The target is a thioredoxin domain-containing protein from Pseudonocardiaceae, possibly a single domain of it: MVPVRVTTKGFAAFGTSADILFIEFDDSRSPVTAAFFRAARRHPEVVFGTVDITAEPELGRAFGISTVPTLMIVRERIVLYTCPVVPTEPLLEELIAKVRTVDMEAARRRLASRPAVAGKGVA

The starting binder is a nanobody, numbered sequentially along its chain: DVQLQASGGGSVQAGGSLRLSCVASQNIDIFSATGWYRQVPGSQRERVALILLSYKKYAGSVEGRFTISRDNAKNSIYLQMNNLKPEDSAVYYCRAQNLDGYWGQGTQVTVSS

The predicted pose of the binder on its target:
Amino acid sequence: MVPVRVTTKGFAAFGTSADILFIEFDDSRSPVTAAFFRAARRHPEVVFGTVDITAEPELGRAFGISTVPTLMIVRERIVLYTCPVVPTEPLLEELIAKVRTVDMEAARRRLASRPAVAGKGVA
Amino acid sequence: DVQLQASGGGSVQAGGSLRLSCVASQNIDIFSATGWYRQVPGSQRERVALILLSYKKYAGSVEGRFTISRDNAKNSIYLQMNNLKPEDSAVYYCRAQNLDGYWGQGTQVTVSS
């Protein structure tokens, strides 16, 4: 698989396209890392997306992206983590393996107990 | 709901070392990026170090001198600071990324010439 380029208009459809989504936010000055593309090839069961925040400023604002690259991890339509990190292959492999072990019932409870800001789930 | 308590600050001469600790009141999710930040009065907070699983990132001004680590069994994050310089003087804070911006309490580090 290659990462899907995500636009503001296409985000809703992208957000429902799989159980596990990895999204790298970049801009024209910080292109998508090679590690992200290689991880997408190794893990066809995970959907990878890229967002250029210069082209899609509404997405950057909606998710509070102030630093690029930023990695966002979504599972079961809940944004689990937003990490201002440069994705490396070892980090991506660790995250992919661990995201399957997340207690999603606990994650849903945390989301339900928060104000509207915490309700920025992909759905 | 997770409270972070930073400690280990103090006064030290240039060239010295300090180890900061940050203890969480309950388990920090392993997917939560955690880090150390510092602030000098009148300046914005700056990120000094970040850890997420095996990934570590440092500010250029401290790379090679500071080491971040995490002990999940103790719910603790550490910052080993070696070869300290007067410009490292600041209040140091720890933060877990997924705590809605909640800052741990700061600990003062003062490095004298």
């Amino acid at each position: 698989m290659v990462p899907v380029r995500v636009t503001t208009k296409g985000f809703a459809a992208f957000g429902t396209s799989a159980d596990i989504l990895f999204i790298e936010f970049d801009d024209s000055r910080s292109p998508v890392t090679a590690a992200f593309f290689r991880a997408a090839r190794r893990h066809p069961e995970v959907v990878f997306g890229t967002v250029d925040i210069t082209a899609e400023p509404e997405l950057g604002r909606a998710f509070g992206i102030s630093t690029v690259p930023t990695l966002m991890i979504v599972r079961e339509r809940i944004v689990l983590y937003t990490c201002p990190v440069v994705p490396t292959e070892p980090l991506l492999e660790e995250l992919i393996a661990k995201v399957r072990t997340v207690d999603m019932e606990a994650a849903r409870r945390r989301l339900a107990s928060r104000p509207a800001v915490a309700g920025k789930g992909v759905a | 709901d997770v409270q972070l308590q930073a400690s280990g600050g103090g006064s030290v001469q240039a060239g010295g070392s300090l180890r900061l600790s940050c203890v969480a009141s309950q388990n920090i999710d392993i997917f939560s990026a955690t880090g150390w930040y510092r602030q000098v009065p009148g300046s914005q907070r700056e990120r000094v170090a970040l850890i997420l699983l095996s990934y570590k990132k440092y500010a250029g001004s401290v790379e090679g001198r500071f080491t971040i680590s995490r002990d999940n069994a103790k719910n603790s994050i550490y910052l080993q600071m070696n070869n300290l310089k007067p410009e490292d003087s600041a209040v140091y804070y720890c933060r877990a990324q997924n705590l809605d911006g909640y800052w741990g309490q700061g600990t003062q580090v003062t490095v004298s010439s």

All structures and binding outcomes here are computed predictions, and none has been tested by experiment.

Suppose someone swaps in Thr34Val, in the binder's CDR1. Would that be a predicted upgrade for binding? No, a downgrade. Valine replaces a hydroxyl with a methyl group, but neither version settles into a reliable pose, so no contacts can explain the result. The starting design remains the incumbent, the best so far.

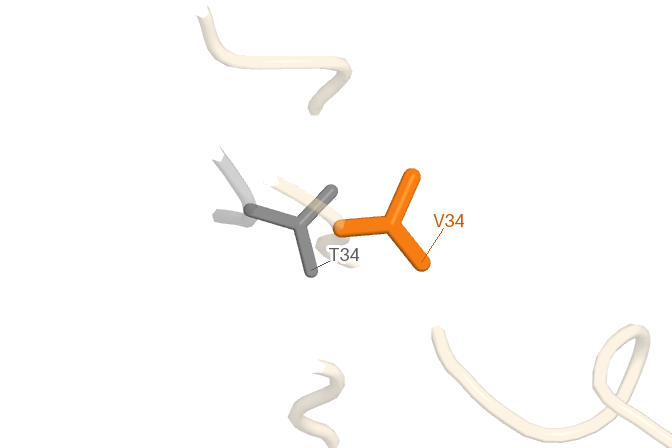
Thr34Val, with no target residue near enough to draw; close-ups show old side chains in gray, new ones in orange and target residues in blue. In every panel, a dashed line is a polar contact in that particular model; the discussion ignores those that don't recur across predictions.

Would Lys57Asp/Leu99Ile, in CDR2 and CDR3, be a predicted gain or loss for binding? A gain. The binder now has a modelled pose, yet neither new residue touches the target consistently. The contacts cannot say whether the charge reversal or the reshaped hydrophobic side chain is responsible. Both substitutions are carried forward.

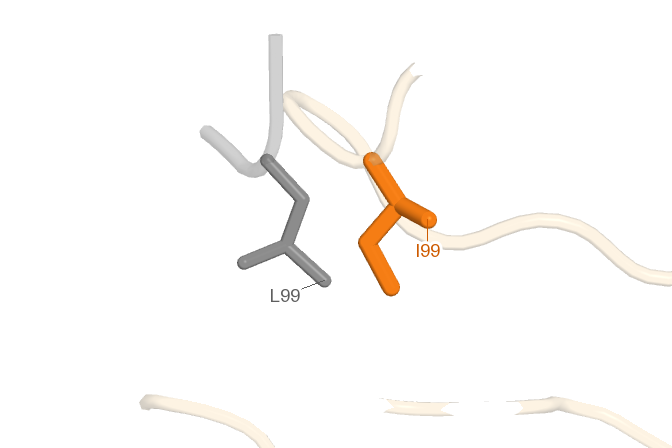
Leu99Ile, with no target residue close enough to appear.

Rate Tyr55Arg, in CDR2: is it predicted to help, hurt or be neutral? It hurts badly. The tyrosine lies against target Val85, Val86, Thr88 and Leu91 and hydrogen-bonds to the Val86 backbone. With arginine, no dependable pose emerges, probably because a flexible, charged side chain suits this largely nonpolar patch less well than a ring does.

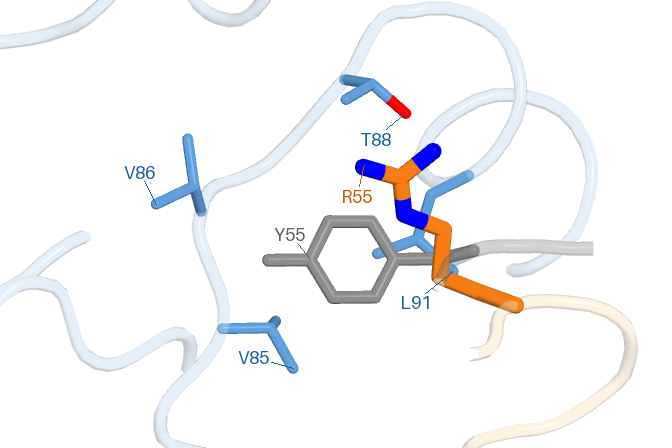
Tyr55Arg beside target Val85, Val86, Thr88 and Leu91.

Quick sanity check on Leu52Ile/Gln97Asn: predicted gain, loss or wash? A large loss. In the incumbent, Leu52 of CDR2 rests on target Cys83 and Leu91, and Gln97 of CDR3 on target Pro84. Moving a branch in one and shortening the other leaves the pose uncertain, and this step cannot separate their effects.

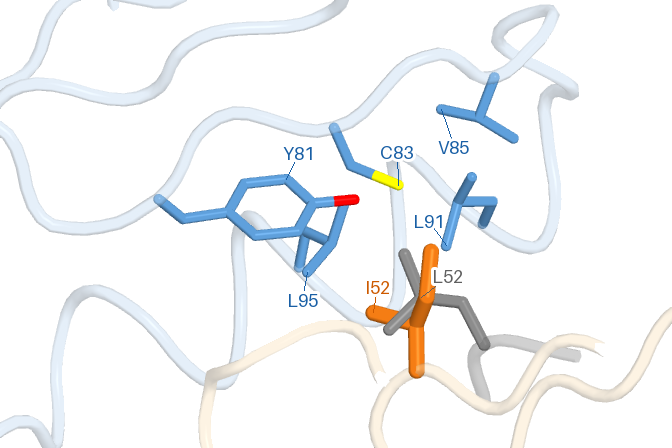
Leu52Ile with target Tyr81, Cys83, Val85, Leu91 and Leu95.

Is the Asp29Tyr/Leu50Lys variant a predicted improvement over the incumbent? No, a long way backward. Asp29 of CDR1 only grazes target Tyr81, while Leu50 of CDR2 sits against target Pro84. The variant has no reliable pose. A charge at a nonpolar contact is a plausible cause, though the bulky new tyrosine could also contribute.

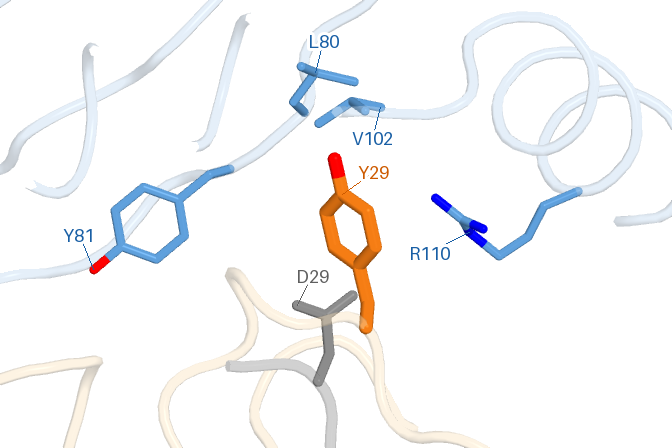
Asp29Tyr near target Leu80, Tyr81, Val102 and Arg110.

Suppose Leu53Phe/Tyr55Gly goes into CDR2. Is an upgrade predicted? No, a steep downgrade. Binder Leu53 leans on the target helix at Glu94, Leu95 and Lys98. The pair enlarges that side chain while removing the neighbouring tyrosine's packing and hydrogen bond, and the pose becomes doubtful. Either change could be responsible.

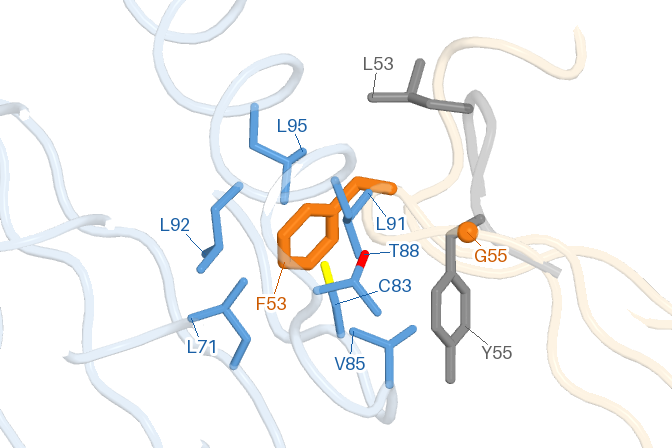
Leu53Phe/Tyr55Gly laid onto the earlier pose, with target residues including Val85, Leu91 and Leu95.

Would Ser54Asp/Tyr55His be a gain or a loss for predicted binding? A large loss. Binder Ser54 hydrogen-bonds to target Glu94 through both backbone and side chain, whereas the variant cannot be placed with confidence. Aspartate may repel that glutamate, and histidine offers a smaller, more polar ring than tyrosine, so both are suspects.

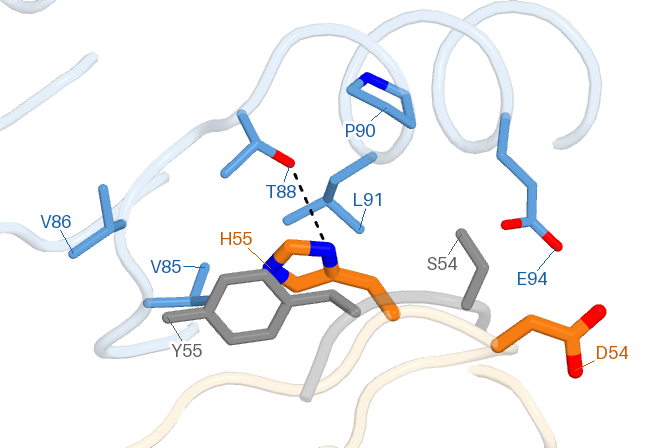
Ser54Asp/Tyr55His near target Val85, Val86, Leu91 and Glu94.

Rate Asn98Phe, in CDR3: does the prediction say helps, hurts or neutral? It helps greatly. The asparagine has no lasting target contact, but phenylalanine packs against target Leu80 and Val102, and its backbone hydrogen-bonds to target Arg110. The pose shifts too. Binder Phe31 gains target Ile73 and Leu80, and binder Leu50 reaches target Cys83, while a few contacts go, including binder Tyr55's bond to target Val86. The ring likely anchors CDR3 on hydrophobic surface it had left unused. This variant becomes the incumbent.

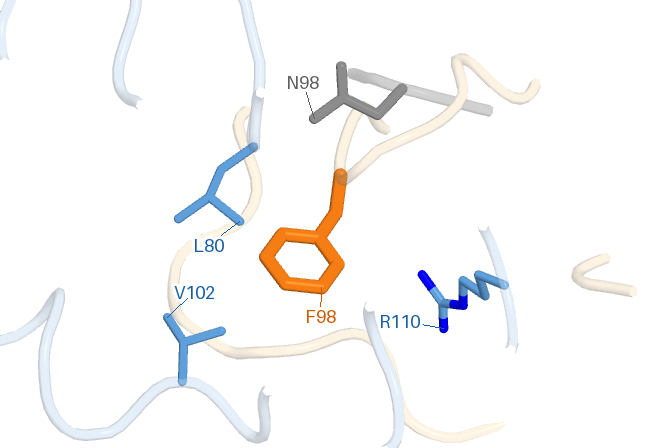
Asn98Phe with target Leu80, Val102 and Arg110, the old binder laid onto the new pose.

A quick check on Ile99Gly: computed gain, loss or wash? A heavy loss. In the shifted pose, binder Ile99 packs on target Leu80 and forms a backbone-to-backbone hydrogen bond with it. Glycine leaves no trustworthy pose. It could in principle make the same bond, so lost packing and a floppier loop are the likelier causes.

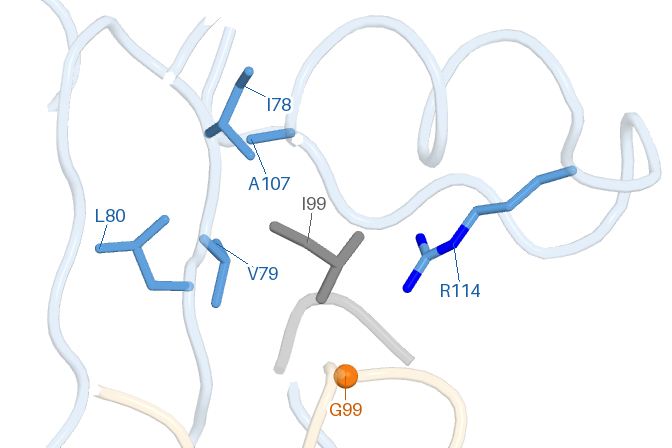
Ile99Gly laid onto the earlier pose, near target Ile78, Val79, Leu80, Ala107 and Arg114.

Is Leu52Ile on its own a predicted improvement over the incumbent? Yes, an improvement, and it is kept. Leucine touches target Tyr81, Leu91 and Leu95, and isoleucine retains only Leu91. Binder Ala33 now meets target Tyr81, while binder Asp100 stops packing on target Arg114. These contacts do not clearly explain the gain. The earlier loss with this substitution may reflect its partner, Gln97Asn, or the different pose.

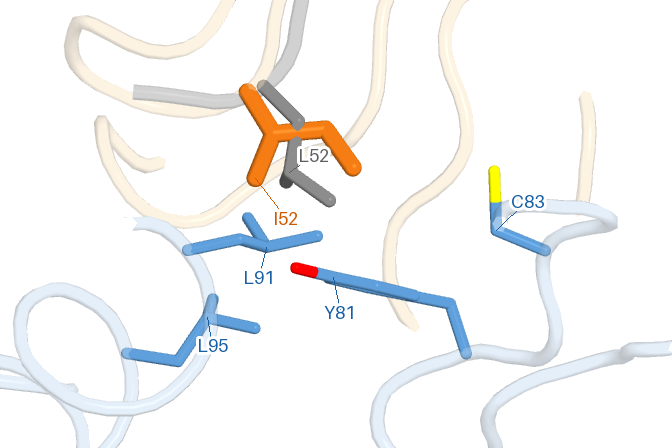
Leu52Ile among target Tyr81, Cys83, Leu91 and Leu95.

Suppose someone swaps in Phe31Ile/Gly101Ser, in CDR1 and CDR3. Would predicted binding get an upgrade? Yes, an upgrade. Binder Ile31 keeps the backbone hydrogen bond to target Tyr81 and the packing on Leu95, Lys98, Val99 and Val102, but gives up the ring's packing on Ile73, Leu80 and Tyr81. Binder Ile30 regains target Lys98, and binder Phe98 loses target Leu80. Binder position 101 has no stable contact either way. The smaller residue may fit better, or serine may steady CDR3; both are carried forward.

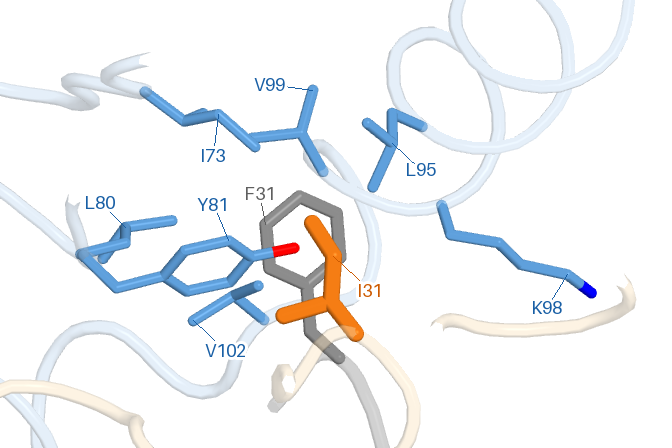
Phe31Ile with target Ile73, Leu80, Tyr81, Leu95, Lys98, Val99 and Val102.

Would Leu53Phe alone be a computed gain or loss for binding? A large loss. The ring keeps leucine's contacts with target Glu94, Leu95 and Lys98 and adds Tyr81. Despite some new contacts elsewhere, binder Ile30 comes off target Lys98, and binder Ile31 off target Leu95 and Val99. The extra bulk seems to ease CDR1 away from the helix.

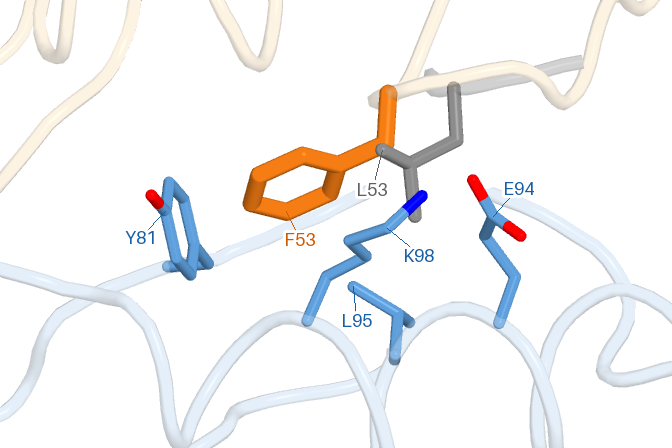
Leu53Phe beside target Tyr81, Glu94, Leu95 and Lys98.

Rate Thr34Val/Ser54Gly for predicted binding: helps, hurts or neutral? It hurts. Binder Gly54 keeps the backbone hydrogen bond to target Glu94 but lacks the one from serine's hydroxyl. Binder position 34 makes no regular target contact in either form. The missing bond is a reasonable explanation, but Thr34Val also fared worse alone, so it may share the blame.

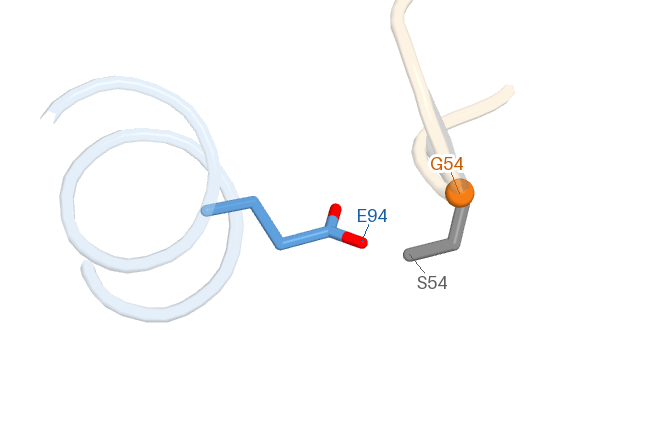
Ser54Gly next to target Glu94.

Sanity check on Phe98Arg: predicted gain, loss or wash? A large loss. Binder Phe98 rests on target Val102. Arginine instead bonds to target Thr82, backbone to backbone, and lies against target Arg110, bringing two positive charges together. Binder Ile31 and Ile99 lose their backbone bonds to target Tyr81 and Leu80. Repulsion and the missing hydrophobic anchor probably unsettle both loops.

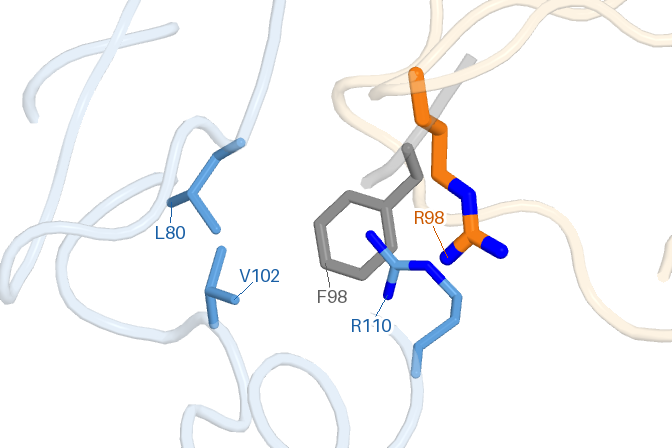
Phe98Arg near target Leu80, Val102 and Arg110.

Is the Leu50Ser/Leu53Phe variant a modelled improvement over the incumbent? No, it falls far behind. Binder Ser50 trades leucine's packing on target Cys83 and Val85 for a hydrogen bond to the target Pro84 backbone, which binder Arg47 stops making. Binder Phe53 adds target Leu91, but binder Ile31 loses target Leu95 and its bond to Tyr81. Since Leu53Phe is very costly alone, serine's share is unclear.

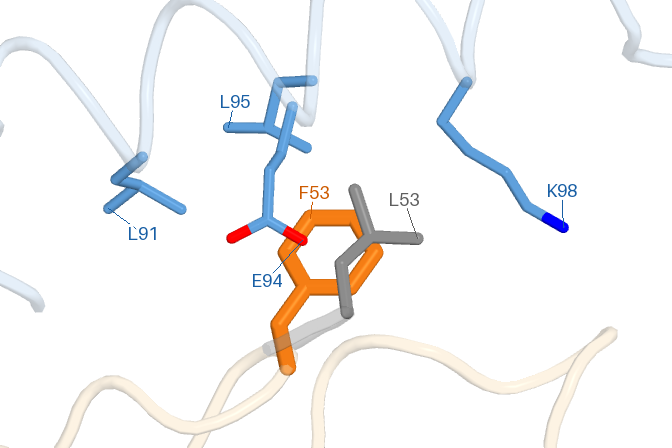
Leu53Phe with target Leu91, Glu94, Leu95 and Lys98.

Suppose Ala33Phe/Tyr55Gly is swapped in. Would that be a predicted upgrade? No, a severe downgrade. Ala33 of CDR1 tucks against target Tyr81 and Cys83, whereas phenylalanine meets Pro84 instead. Binder Gly55 gives up target Val85 and Leu91 and merely brushes Glu94, and binder Ile31 again loses target Leu95 and Val99. Crowding at one site and a gap at the other may both matter.

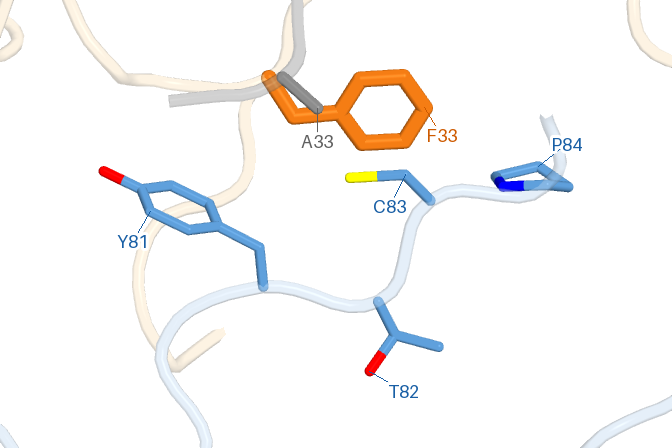
Ala33Phe beside target Tyr81, Thr82, Cys83 and Pro84.

The best design overall carries Phe31Ile/Leu52Ile/Lys57Asp/Asn98Phe/Leu99Ile/Gly101Ser. It has a confidently modelled interface and is predicted to bind far better than the start: DVQLQASGGGSVQAGGSLRLSCVASQNIDIISATGWYRQVPGSQRERVALIILSYKDYAGSVEGRFTISRDNAKNSIYLQMNNLKPEDSAVYYCRAQFIDSYWGQGTQVTVSS

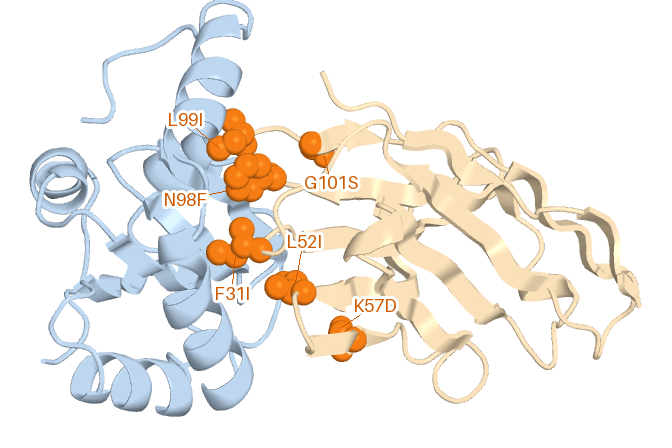
The final complex, with the target pale blue, the binder pale orange and side chains that differ from the start as orange spheres.

The predictions favor a binder that covers the target's hydrophobic strand and adjoining helix while hydrogen-bonding to the strand's backbone. Binder Phe98 supplies a ring for target Val102, and binder Ile31 and Ile99 combine aliphatic packing with backbone bonds to target Tyr81 and Leu80. In CDR2, the predictions favor moderate hydrophobic side chains at 50, 52 and 53, serine at 54 for target Glu94, and tyrosine at 55 for target Val85 and Leu91. At the edge, binder Asp1 and Asp100 form salt bridges with target Arg110, and Asp100 also with Arg114, though no step tests these.

The predictions disfavor arginine at binder 55 or 98, glycine at 99, phenylalanine at 53 and valine at 34. Evidence against a polar residue at 50 or a large one at 33 is weaker, coming only from paired substitutions. Hydrophobic side chains that fit without displacing their neighbours appear to matter more than added bulk.